# Fitting a Minibinder to the Acidic Face of a DNA Mimic

How does a small protein grip a surface crowded with carboxylates? Those groups are comfortable in water, and covering them carries a cost that the new interface has to repay. That was the problem posed by this target, a DNA mimic protein DMP19 C-terminal domain-containing protein from Flavobacteriia, whose largely helical site mixes acidic and nonpolar side chains.

The target sequence: MKNTAQILQLTDEIEIIEAIGSHVWNKKQESDNLTEAETTFVLIDIFEGAMNEGGFYYFFNGETGSFAREILEAYKNIEAPKTANIIAKAIGLFGINNYFDETGKRQNAINKLDEKALSGWEDLDELFFNDEQEEDIVALIVAYIKKNQTQFDY

The starting minibinder, 70 residues long: SAVDPVFPFYLYNKDRLPFELLYFSLKWRFKRLMKELKGAGISKEEQKEARELQKEIMRLARKHYEEALQ

The predicted pose of the binder on its target:
């Protein structure tokens, strides 16, 4: 595998993300001892996967929803506040004091939501996938890796 | 077609590391694919169809990865 300096010489941003991701996920699998920047990368990767599998409903209904606050902060860390705001709005559809980190409680809360809240998540899914071009998440992640290069030491 | 490059990645599924890379790459490369297709003028309906196909591919990749861990 390429080291960090070699990875950052690649011209394709997706190839940079793929090479860094291979190192980070291997490291997490072997030790779970990640830096703060590596954790930011992993949180975003988990969220993007959940959104691709089933949108906000899937994200909140699974174990992934336990990390919603950390994921929101991870998008702020890479300077993606519009995306963070979409996530904040999606959390808000649970209602005041009705978002639980514990998955079982959150699943029960989801089961009690009305169709207006569920439709709101569908609308926010569309916004997330249609508005991502205003915040180029791929470019922002690459910039974040370069800015925090010493935390991605491979 | 824009979907064809995804299907070969999905069928490469015998090694745990290639699975993790395939699942990983599918979502990041989908962002680039959708940006290109939108620039080419695909309809909102076609965008929704592509997203539904992506959901199926991602879920199948994760399910196969989880089965390989057994």
């Amino acid at each position: 595998m390429k080291n960090t300096a070699q990875i950052l010489q690649l011209t394709d941003e997706i190839e940079i993300i793929e090479a860094i991701g291979s190192h980070v996920w291997n490291k997490k699998q072997e030790s779970d001892n990640l830096t703060e920047a590596e954790t930011t990368f992993v949180l975003i990767d988990i969220f993007e996967g959940a959104m691709n599998e089933g949108g906000f409903y899937y994200f909140f209904n699974g174990e992934t929803g336990s990390f919603a606050r950390e994921i929101l902060e991870a998008y702020k860390n890479i300077e993606a506040p519009k995306t963070a705001n979409i996530i904040a709005k999606a959390i808000g559809l649970f209602g005041i004091n009705n978002y639980f980190d514990e998955t079982g409680k959150r699943q029960n809360a989801i089961n009690k939501l009305d169709e207006k809240a569920l439709s709101g998540w569908e609308d926010l899914d569309e916004l997330f996938f249609n508005d991502e071009q205003e915040e180029d998440i791929v470019a922002l992640i690459v910039a974040y890796i370069k800015k925090n290069q010493t935390q991605f030491d491979y | 077609s824009a979907v064809d490059p995804v299907f070969p990645f999905y069928l490469y599924n015998k090694d745990r590391l290639p699975f993790e890379l395939l699942y990983f790459s599918l979502k990041w490369r989908f962002k680039r694919l959708m940006k290109e297709l939108k620039g080419a003028g695909i309809s909102k309906e076609e965008q929704k169809e592509a997203r539904e196909l992506q959901k199926e591919i991602m879920r199948l990749a994760r399910k196969h990865y989880e089965e390989a861990l057994q």

All structures and shifts in binding described here were computed, and none was checked by experiment. Each mutant was compared with its parent, the best design up to that point.

## Around the target's N52 and E53

Q54->M likely left the binder neither tighter nor looser than the parent. On binder helix 3, Q54 had hydrogen-bonded to the target's N52 and rested against it, whereas methionine only grazed it. That exposed hydrogen bond appeared to be worth little, perhaps because water could replace it. The parent stayed.

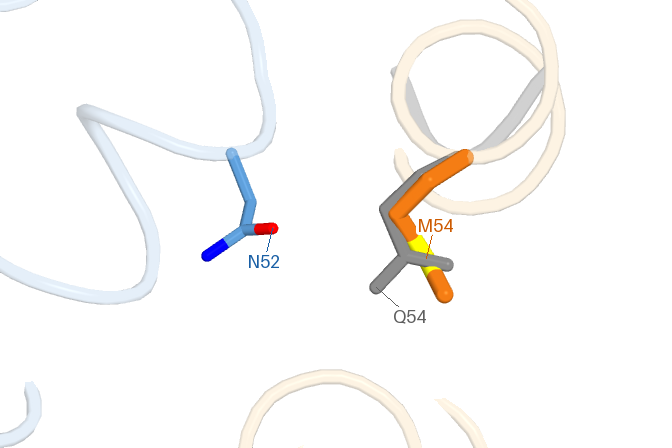
Q54->M beside target N52, with the old side chain in gray, the new one in orange and the target in blue. Only one of the repeated predictions is pictured each time, with dashes for its possible hydrogen bonds; the description keeps to bonds found in a majority of the models.

Introducing Y23->Q + K27->T gave a predicted decline in binding. On binder helix 2, Y23 had hydrogen-bonded to target E53, which the shorter glutamine hardly reached. K27 had lain along target D45, E48, G49 and N52, forming a salt bridge with D45, and threonine kept only the E48 contact. This mutant alone could not show which loss mattered.

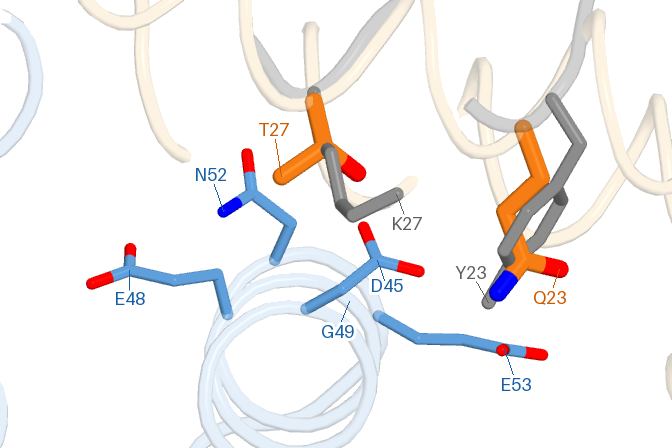
Y23->Q and K27->T with target D45, E48, G49, N52 and E53.

The K31->N + M58->L mutant was predicted to bind far less tightly than the parent. K31, on helix 2, had used both halves of lysine, pairing its charge with target E48 and E132 and laying its hydrocarbon stem on I137 and V138. Short, neutral asparagine did neither job. On helix 3, leucine kept M58's contact with target N52 but lost E53. The binder also shifted, and its W28 lost a hydrogen bond to target D45.

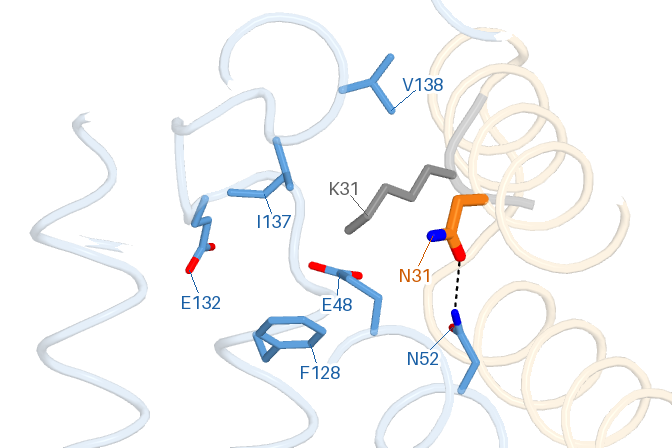
K31->N among target E48, N52, E132, I137 and V138.

For K27->L, the computed call was flat binding. Leucine still covered target E48, G49 and N52 but gave up the D45 salt bridge. As the binder moved, its L17 reached target W25 and N26 while its F24 lost several neighbors. Either the salt bridge contributed little or the new contacts offset it, and the change was not kept.

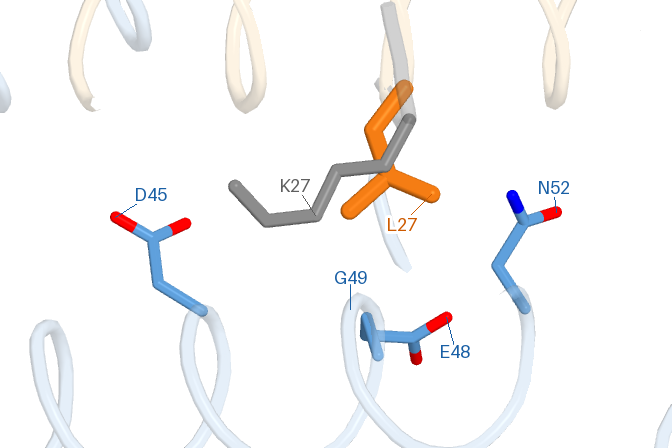
K27->L with target D45, E48, G49 and N52.

## Helix 2 near the target's E18 and W25

S25->I + Q54->M likely made the binder looser. Binder S25 had hydrogen-bonded to target E18, and isoleucine could only press against it. M54 found no lasting partner in place of target N52, and in the shifted complex binder R51 lost its salt bridge to target E126.

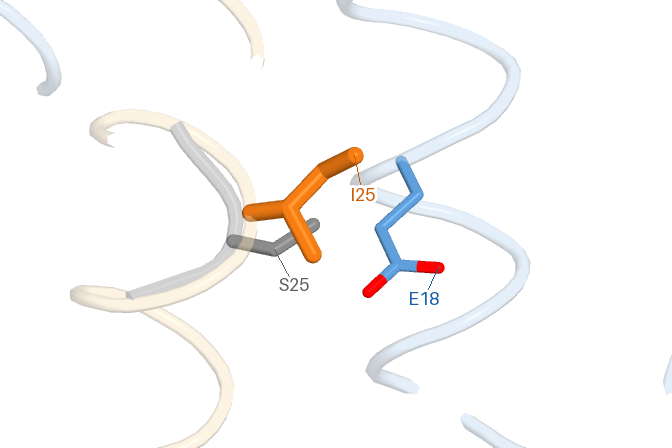
S25->I, from the double mutant, next to target E18.

With S25->I alone came a steep decline in predicted binding. Isoleucine again replaced the hydrogen bond to target E18 with nonpolar contact, while binder R32 traded its salt bridge to target D12 for others. The probable cost was crowding a carboxylate with a branched group that could not hydrogen-bond to it. The contacts did not explain why the double mutant suffered less.

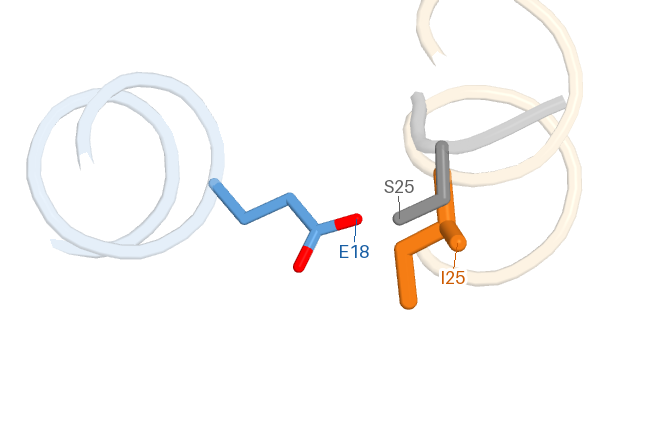
S25->I as a single change, next to target E18.

The E20->Q mutant was modelled as binding less tightly than the parent. Neither side chain at this helix 2 position held a steady contact with the target, so there was no local explanation. Farther away, binder R51 let go of target E126 and binder M58 left target N52, hinting at an indirect effect.

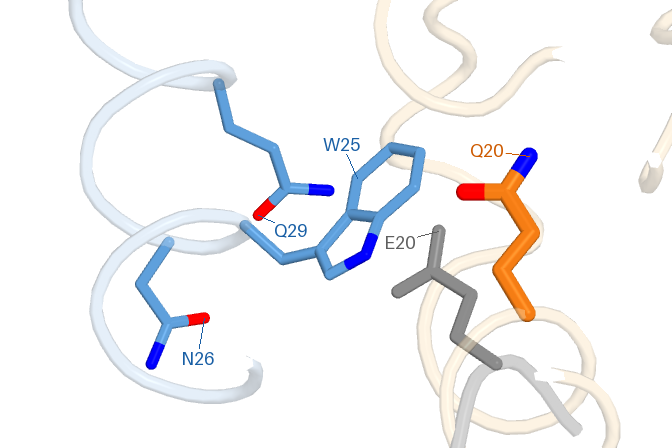
E20->Q with target W25, N26 and Q29.

## Charged side chains along helices 2 and 3

The prediction for K35->L + M58->N was that binding went down. Binder K35 had formed a salt bridge with D136 in a target loop, and leucine leaned on target E132 and Q133 instead. Asparagine lost M58's hold on target N52 and E53, and the binder moved. Either loss could have been responsible. The starting design remained the parent.

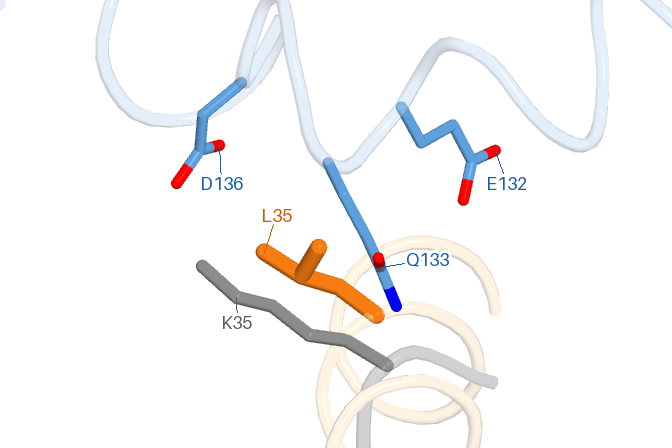
K35->L near target E132, Q133 and D136.

K27->T by itself likely made the binder tighter. Threonine gave up the salt bridge to target D45 but stayed against E48 and N52. The binder resettled, with its Y23 gaining a hydrogen bond to the backbone of target G49 and its F24 leaving target I17, E18 and G21 for I46.

Since leucine had brought no gain at this position, threonine's small size or hydroxyl probably mattered more than removal of the charge. The result also pointed to Y23->Q as the liability in the earlier pair. This mutant became the parent.

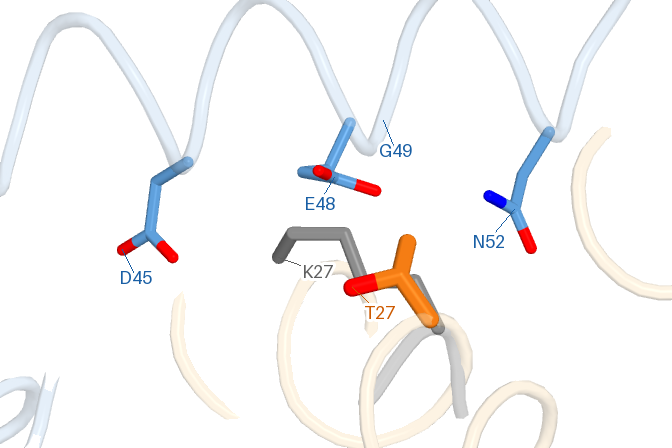
K27->T with target D45, E48, G49 and N52.

Adding R62->E to the new parent produced a large predicted drop in binding. On helix 3, R62 had made a salt bridge with target E53 and a hydrogen bond to target Y58. Glutamate lost both and put a negative charge beside E53, so repulsion plausibly compounded the damage. The binder shifted, and its Y23 came away from target G49.

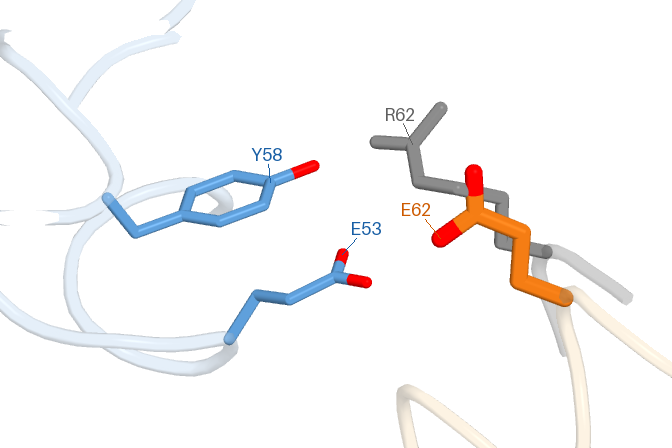
R62->E facing target E53 and Y58.

The F9->I + K38->H mutant was expected to hold the target less tightly than the parent. F9, on binder helix 1, had only brushed target E18. K38, on helix 2, had done more, hydrogen-bonding to the backbone of target F129 and pairing with D131. Neither replacement kept a steady contact. Histidine, shorter than lysine and mostly uncharged, was the likelier cause, though it was not tested alone.

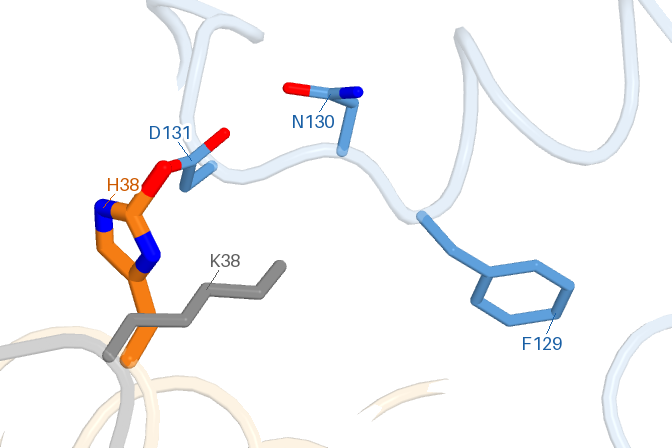
K38->H beside target F129, N130 and D131.

For K38->R + R51->G, the computed call was binding sharply down. Arginine preserved the hydrogen bond to target F129 and still touched D131, though without the salt bridge. Glycine erased R51's salt bridge to target E126 and its contact with F129. Because glycine favors a flexible backbone, it may also have destabilized helix 3.

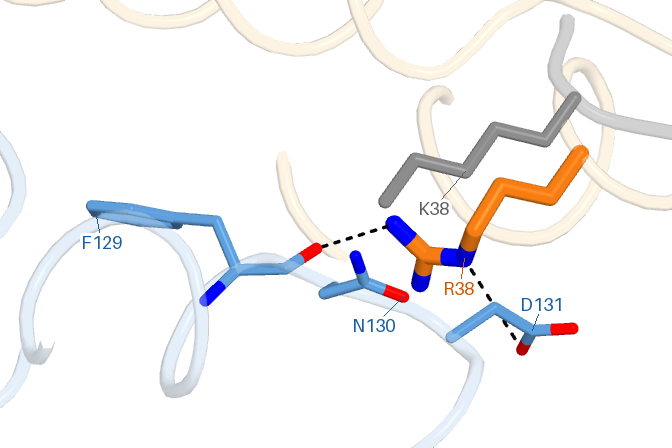
K38->R beside target F129, N130 and D131.

## The surface around the target's D45

F24->K + M58->Q likely loosened binding relative to the parent. Binder F24 had sat against target W25, D45 and I46. Lysine kept the first two and added a salt bridge to D45. Glutamine exchanged M58's contacts with target G49, N52 and E53 for a hydrogen bond to N52, and binder Y23 slipped off target G49. The new polar bonds apparently did not repay the lost packing.

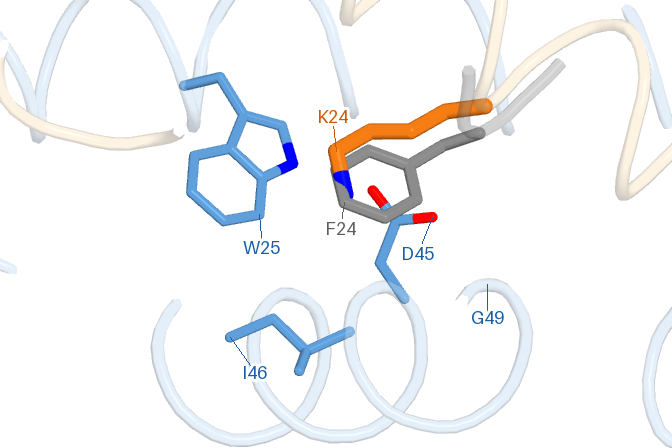
F24->K with target W25, D45, I46 and G49.

Introducing K14->Y + F24->L brought a predicted improvement in binding. Position 14, on binder helix 1, had no stable target contact before or after. Leucine at 24 left target W25 and I46 and settled against E18, G21, F41 and D45, while binder L17 reached target W25 and N26. A better fit for the smaller hydrophobic side chain was a reasonable reading, although the tyrosine could have contributed. Both changes joined K27->T in the parent.

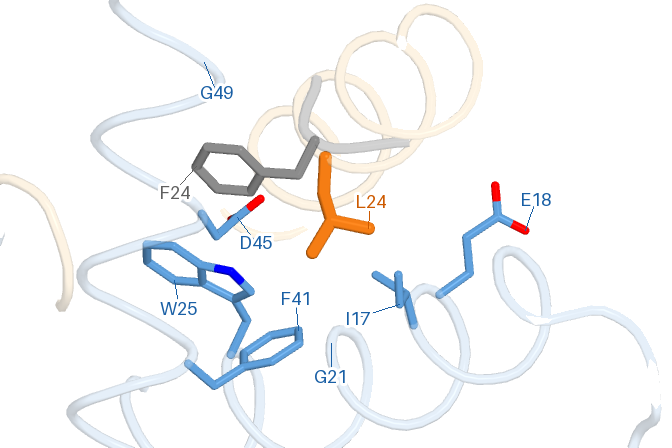
F24->L among target I17, E18, G21, W25, F41 and D45.

## Beyond the contact surface

The V6->Y + L11->Q mutant was predicted to bind about as tightly as the parent. Both positions lay on binder helix 1, and neither engaged the target with its old or new side chain. The other contacts held, and the parent was retained.

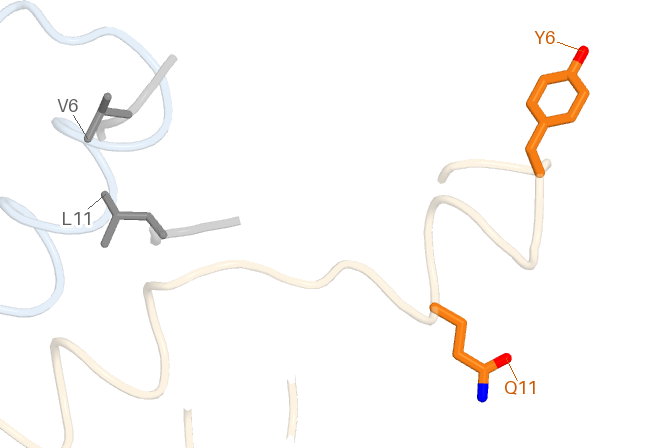
V6->Y and L11->Q, with the old binder laid onto the new pose and no target residue close enough to draw.

The prediction for P8->D + L53->E was that binding went up. Neither binder position, on helices 1 and 3 respectively, made steady contact with the target before or after. Binder L24 gained target I17, while binder L17 lost target W25 and N26 and binder R29 lost target I14. These small exchanges did not explain the gain. Replacing a proline or removing an exposed leucine might have helped the binder's own fold, but that was conjecture. Both changes were kept.

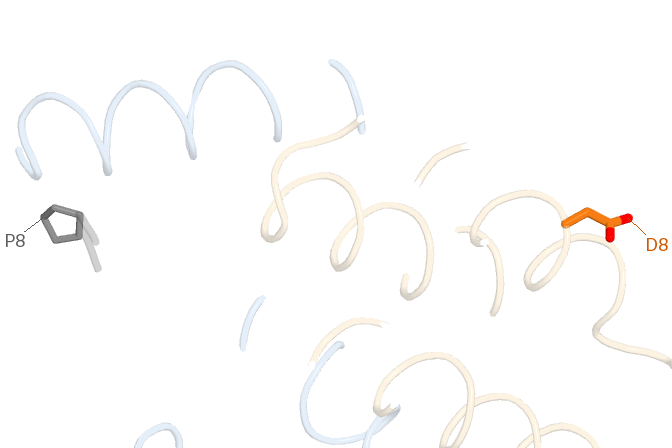
P8->D, with the old binder overlaid on the new pose and no target residue near enough to show.

## What this target wants

The best design overall carried P8->D + K14->Y + F24->L + K27->T + L53->E. It was predicted to bind far better than the start, and its interface was modelled with confidence.

Its sequence: SAVDPVFDFYLYNYDRLPFELLYLSLTWRFKRLMKELKGAGISKEEQKEAREEQKEIMRLARKHYEEALQ

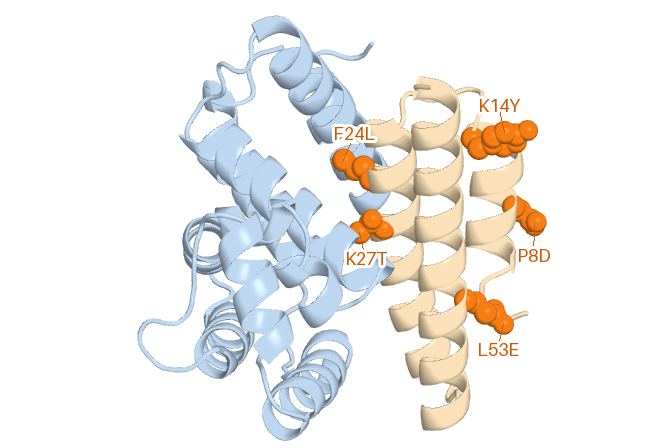
The whole final complex, with the target in pale blue, the binder in pale orange and side chains that differ from the start as orange spheres.

The predictions favored a nonpolar center on binder helix 2. W28, which was never varied, lay among target I17, I44, I137, V138 and I141 and hydrogen-bonded to D45. Beside it, the best design had a medium-sized hydrophobic residue at 24 and a compact threonine at 27. Two binder hydroxyl residues were favored as well: S25 facing target E18, and Y23 reaching target G49 and E53.

Around that center, the predictions favored long, positive binder side chains. The clearest case was R62, paired with target E53. Support for binder K31, K35, K38 and R51, and for flexible, nonpolar M58, came only from double mutants.

The changes to avoid were an acid facing target E53, a bulky nonpolar group at binder position 25 and, less certainly, shortening the basic residues at the rim. Yet the target's acidity did not make positive charge desirable everywhere. Threonine outperformed a salt-bridging lysine at 27, and the binder accommodated added acids away from the interface, so the predicted value of a charge depended on where it sat.